User: The target is a DUF3237 family protein from Betaproteobacteria: MPILGGEVHGNDWTARVLRGGADFQMIVNQSLAELDARYVLETDAGDMIFVQNRAVRTAPPEVMARLIRGEKVDPQLVYFRCTPQFETASKTLSWISEKLFIGTGARHPDKVVMRFFEVM
The starting nanobody, numbered sequentially, is: DVQLVESGGGLVQAGGSLRLSCAASGFTFSIYGTYWGRQAPGKGREWVSGIRYDSRSTAYASSVKGRFTISRDNAKNTLYLQMNNLKPEDTALYYCVKKTDNGIWIYPIGDDDLYWGQGTQVTVSS

Backbone model:
């Protein structure tokens, strides 16, 4: 699944998701999808951050079928968790590759929304 | 209750300097990144500068880079903005801002996603 864009809001930085990335999804069974998304963020300062985000999405088979068809689904019916990794040559954002992150996601018909939290 | 109280604004001649402060309470300031925004008359809100909770990273809008310096003191729960070489286009109501959580968000921000202070007015005369 190609990635076409998006807004990124950190606490001390903002960015956009560049076009040209992809989310590789494997439907493992009727209740489980595995995701591997790869894309680039460009900060407002022009720094590039490479993202590799592995995730699992699980739900009852009937809910998964609705997601696969692109139907609107209540996010509370879906377990969607991820472990993003970041790489950057940015000196000001070098801390981001030194930390572990966990995240949550929600799949909508036209987008995926994500939140990434630093493991402290 | 989350409270953000800005101070240090005022009237200043072009080329002058001001230092803004934001006193934070009602949350664990030391684990949240915070930022300064501003709203000029007749314009929308604009992100100005942000700082990571541990001060390891700062960022600036291109319009203020080299002139403004953000800092924080976690022991005093205070965010600062040193503004030098002020220009008339810097005239605005300045706010400190906190997100409702400390995550990196990949979605559009709405008004309900942020806590704002009441603001402090900065007016730069030519």
């Amino acid at each position: 699944m190609p990635i076409l864009g998006g807004e990124v809001h950190g606490n001390d930085w903002t960015a956009r998701v560049l076009r040209g990335g992809a989310d590789f999804q494997m439907i493992v069974n009727q209740s489980l999808a595995e995701l591997d998304a790869r894309y680039v963020l460009e900060t407002d300062a022009g720094d590039m951050i490479f993202v590799q985000n592995r995730a699992v999405r699980t739900a009852p088979p009937e809910v998964m079928a609705r997601l696969i068809r692109g139907e609107k689904v209540d996010p509370q019916l879906v377990y969607f968790r991820c472990t993003p990794q970041f790489e950057t040559a940015s000196k000001t954002l070098s801390w981001i590759s030194e930390k572990l992150f966990i995240g949550t996601g929600a799949r909508h018909p036209d987008k995926v929304v994500m939140r990434f939290f630093e493991v402290m | 209750d989350v409270q953000l109280v800005e101070s240090g604004g005022g009237l200043v001649q072009a080329g002058g300097s001001l230092r803004l402060s934001c006193a934070a309470s009602g949350f664990t300031f030391s684990i949240y990144g915070t930022y300064w925004g501003r709203q000029a008359p007749g314009k929308g809100r604009e992100w100005v500068s942000g700082i990571r909770y541990d001060s390891r990273s700062t960022a600036y809008a291109s319009s203020v880079k080299g002139r403004f310096t953000i800092s924080r003191d976690n022991a005093k729960n205070t965010l600062y903005l040193q503004m030098n070489n002020l220009k008339p286009e810097d005239t605005a109501l300045y706010y400190c801002v906190k997100k409702t959580d400390n995550g990196i968000w990949i979605y559009p921000i709405g008004d309900d996603d942020l806590y704002w202070g009441q603001g402090t007015q900065v007016t730069v005369s030519s």
Where do they meet?

Advisor: The binder's CDR3 runs between target strand residues E7–H9 and M114–F116, beside the G10–W13 loop. CDR2 reaches target W95, E98 and E118. Structures and binding effects here are all computed, not measured. Each candidate is compared with the parent, the best design so far.

User: True or false: W105->T + P108->N would cost the binder some binding.

Advisor: True, the predicted loss is large. In CDR3, W105 lies against target R115 and P108 against target E7. The candidate has no reliable pose, so neither replacement can be singled out.

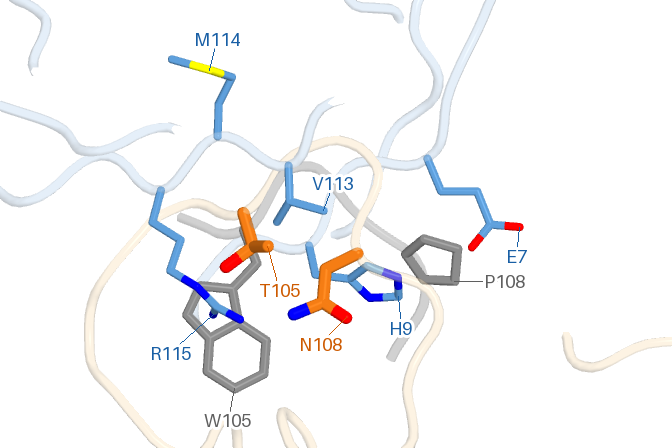
W105->T + P108->N near target E7, H9 and R115, with old side chains gray, new ones orange and target residues blue. The close-ups each come from a single predicted structure, whose polar contacts are dashed; the text follows the consensus of the predictions, so the two can differ.

User: Does G50->N + G103->E tend to improve or spoil binding?

Advisor: It spoils predicted binding badly. G50 in CDR2 and G103 in CDR3 both graze target N11. Side chains may not fit there, but no dependable pose emerges to show it.

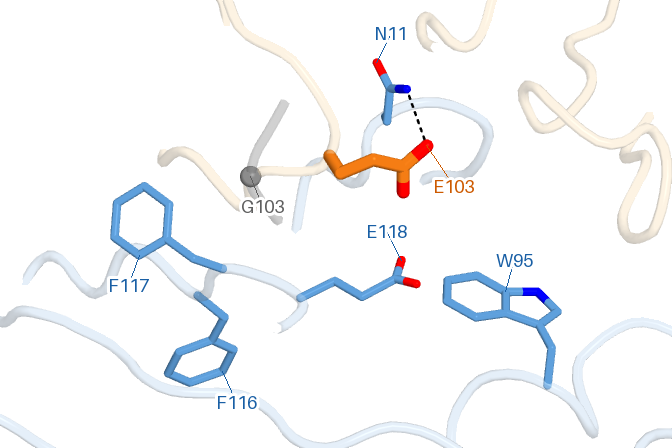
G103->E near target N11, F116 and F117.

User: What verdict would you give Y107->G + P108->N?

Advisor: Favourable; predicted binding rises, and this becomes the parent. G107 gives up tyrosine's contacts with target V113 and R115 but keeps the backbone hydrogen bond to target E7, which N108 only brushes. Binder I104 gains packing on target F116. A more flexible CDR3 may settle better.

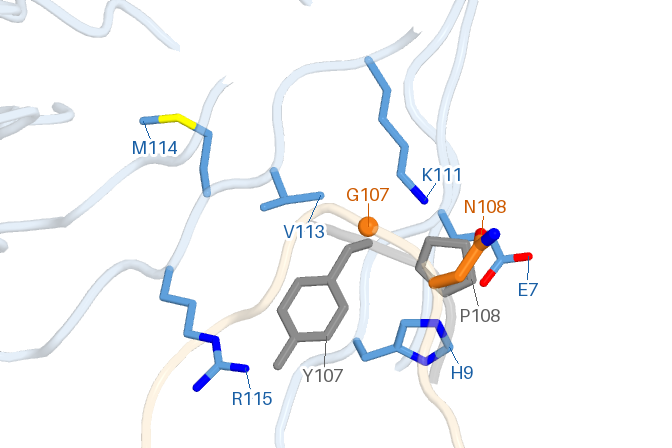
Y107->G + P108->N near target E7, V113 and R115.

User: Does the I104->E + G107->A variant hold the target more tightly?

Advisor: Seemingly not; its modelled grip loosens sharply. In CDR3, I104 nestles against target W13, F101 and F116. Glutamate brings charge among these rings, near target E118, which is probably costly. A107 also bonds to the backbone of target M114 instead of E7, so blame may be shared.

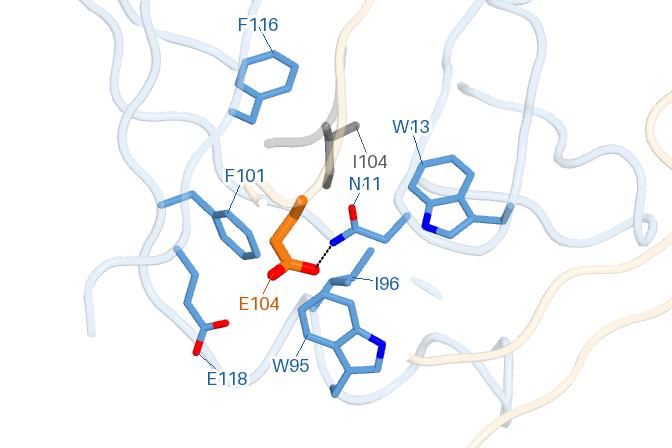
I104->E near target W13, F101, F116 and E118.

User: Is R56->I + D101->A predicted to strengthen or weaken binding?

Advisor: Neither, so the parent stays. CDR2 loses R56's salt bridge to target E98, and CDR3 loses D101's to target R115. New contacts from binder Y35 to target H9, D12 and T14 may compensate.

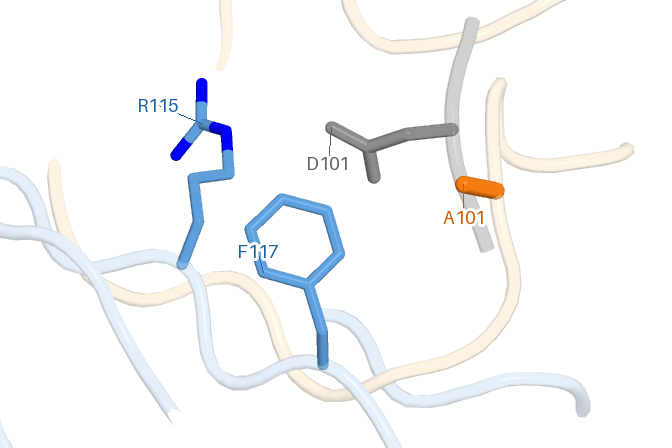
D101->A near target R115 and F117.

User: True or false: W105->T alone would cost binding.

Advisor: False; predicted binding improves, making this the parent. Threonine sheds the packing on target R115 but keeps the backbone bond to target H9, while binder Y35 and W47 gain contacts with target D12. Threonine's preference for strands may help. The first candidate also had it, but with Y107, so context seems to matter.

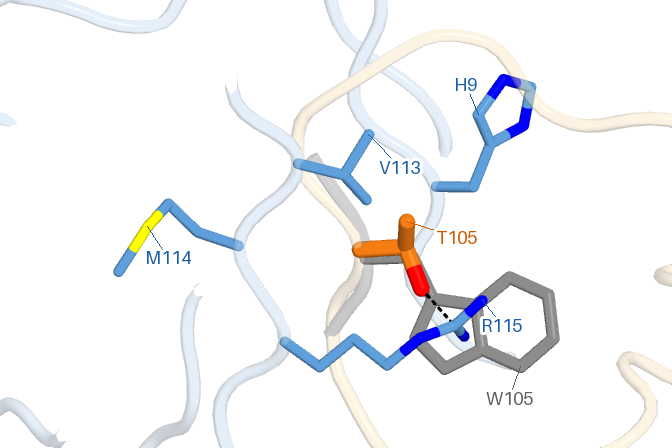
W105->T near target H9 and R115.

User: Does Y32->V + T105->W improve or spoil binding?

Advisor: It spoils it in the prediction. V32 in CDR1 loses a faint touch on target N11. Tryptophan again covers target R115, but binder Y35 and W47 leave target D12, consistent with undoing the previous gain.

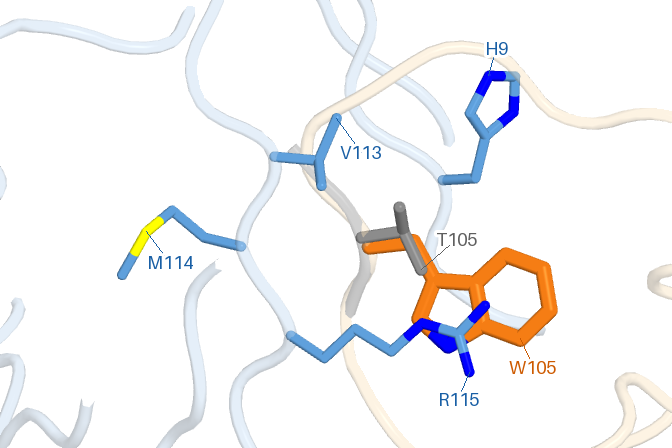
T105->W near target H9 and R115.

User: What is your verdict on L114->Y?

Advisor: Neutral; predicted binding is flat, and the parent stays. This CDR3 leucine has no lasting target contact. Tyrosine reaches target H9, packing and hydrogen bonding there, without evident benefit.

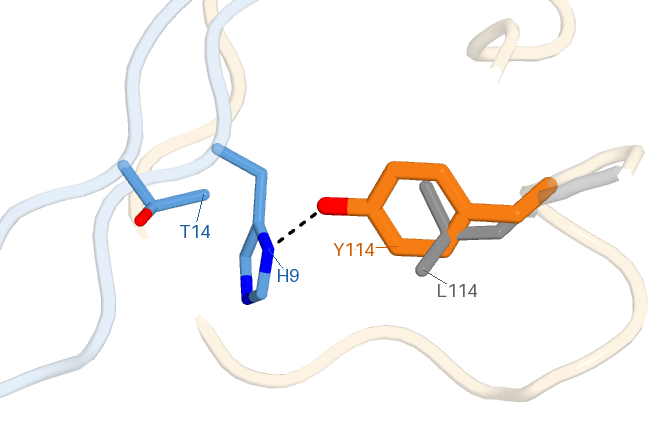
L114->Y near target H9 and T14.

User: Does the I104->H variant hold on more tightly?

Advisor: Seemingly not; its predicted grip is far looser. Histidine hydrogen bonds to target N11 and W13 but abandons the packing on target W13, F101 and F116. Together with the glutamate result, this suggests the pocket prefers a nonpolar side chain.

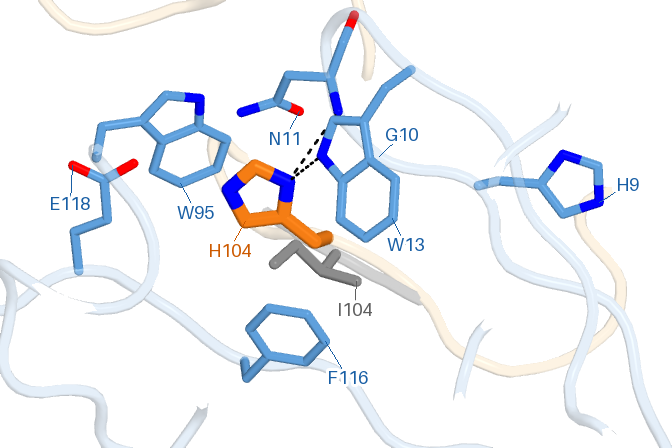
I104->H near target N11, W13 and F116.

User: Is D113->E + L114->Y predicted to strengthen or weaken binding?

Advisor: Predicted to strengthen it, and both carry forward. In CDR3, E113 keeps the salt bridge to target R115, Y114 engages target H9, and binder T105 now touches R115. Since Y114 alone is neutral, glutamate's longer reach probably matters, by itself or with the tyrosine.

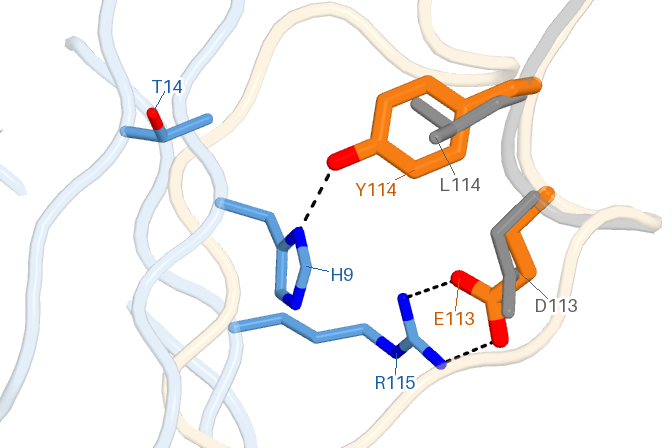
D113->E + L114->Y near target H9, T14 and R115.

User: True or false: Y53->D + D101->G would cost binding.

Advisor: True, heavily, with no convincing predicted pose. Y53 in CDR2 contacts target E118 and M120, while D101 contacts target N11, R115 and F117. Aspartate might repel E118, and glycine forfeits a salt bridge, but their shares are unknown.

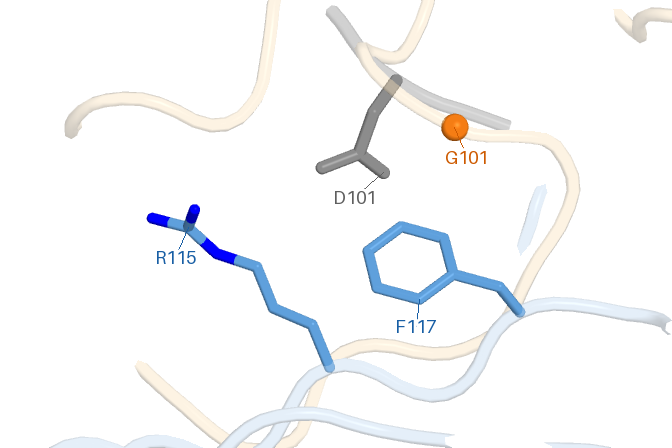
D101->G near target R115 and F117.

User: Does Y32->V + E113->D improve or spoil binding?

Advisor: It tends to spoil it, as computed. D113 still pairs with target R115, but V32 leaves target N11, binder G33 loses its bond to N11, and binder R52 its salt bridge to target E118. Either replacement could be responsible.

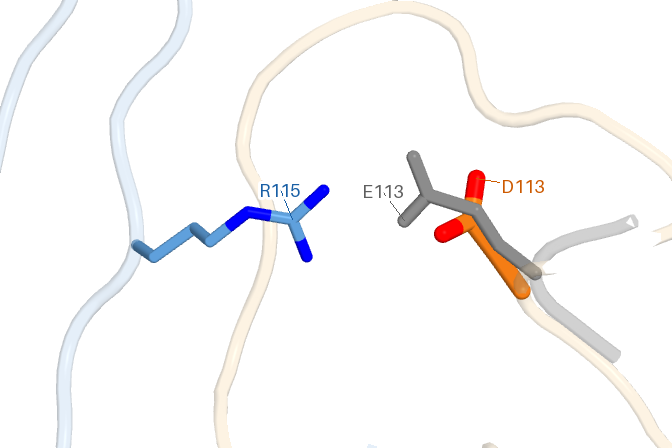
E113->D near target R115.

User: What verdict does I109->P get?

Advisor: Neutral; modelled binding holds steady, and the parent stays. Proline only skims target H9, where this CDR3 isoleucine packs, suggesting that contact is dispensable.

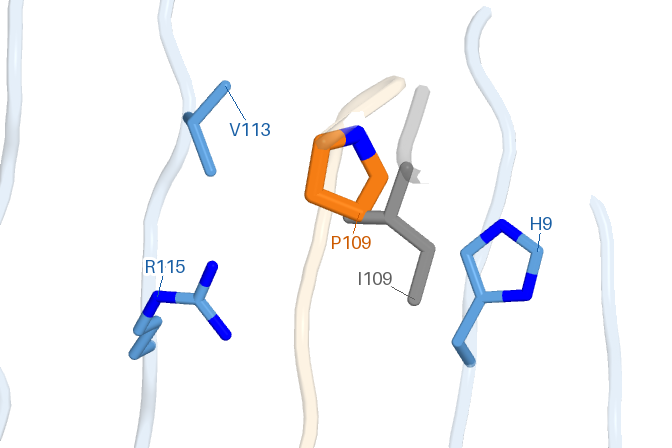
I109->P near target H9, V113 and R115.

User: Does the Y35->K + A59->V variant grip more tightly?

Advisor: Seemingly yes, by prediction, so it becomes the parent. In CDR1, Y35 rests on target D12 and T14; lysine instead lies along target N11–W13 and hydrogen bonds to the backbone of G10 and N11. In CDR2, V59 adds nonpolar contact with target W13, which binder W47 releases. Both plausibly help secure this loop.

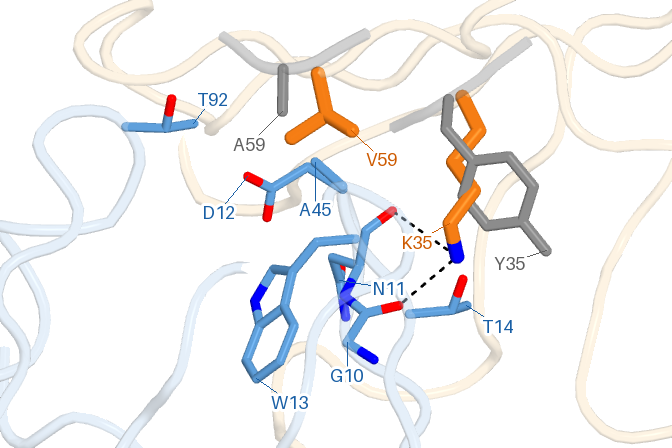
Y35->K + A59->V near target G10, N11, D12 and W13.

User: Is G33->S + K35->Y predicted to strengthen or weaken binding?

Advisor: Predicted to weaken it greatly, leaving no trustworthy pose. G33's backbone bonds to target N11, and K35 holds the same loop. Earlier parents tolerate Y35, so crowding by serine, or by the new combination, is a possible cause.

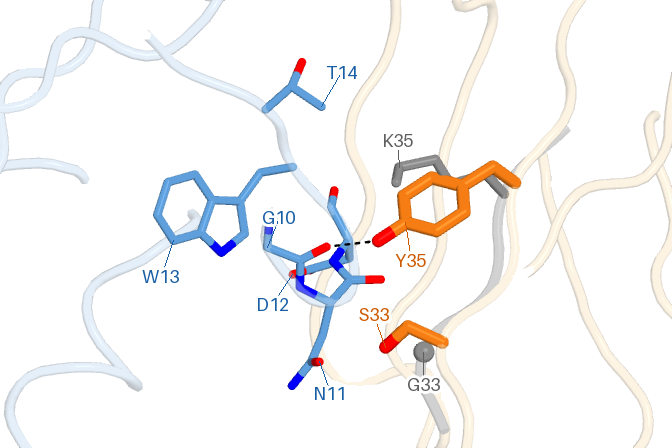
G33->S + K35->Y near target G10, N11 and D12.

User: Which design is best overall?

Advisor: The one carrying Y35->K + A59->V + W105->T + Y107->G + P108->N + D113->E + L114->Y, predicted to bind far better than the start: DVQLVESGGGLVQAGGSLRLSCAASGFTFSIYGTKWGRQAPGKGREWVSGIRYDSRSTVYASSVKGRFTISRDNAKNTLYLQMNNLKPEDTALYYCVKKTDNGITIGNIGDDEYYWGQGTQVTVSS

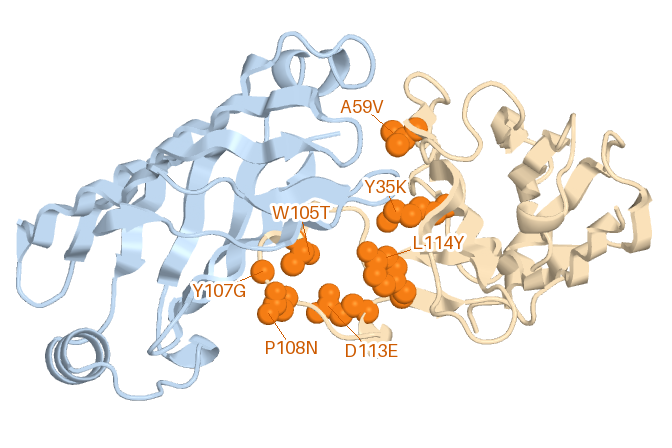
The final complex, with the target pale blue, the binder pale orange and changed side chains as orange spheres.

User: What does this target want from a binder?

Advisor: The predictions favour a CDR3 whose residues 104–107 pair through their backbone with target E7, H9, M114 and F116. They prefer nonpolar isoleucine at binder 104, threonine over tryptophan at 105, and glycine at 107 with asparagine at 108. Binder D101 and E113 offer acids to target R115, and Y114 meets target H9. Binder G33, K35 and V59 hold the target's G10–W13 loop, while R52 and Y53 engage target E118.

Avoid polar or charged side chains at binder 104. Be wary of replacing binder Y32, Y53 or the glycines at 33, 50 and 103, though that evidence comes only from paired replacements.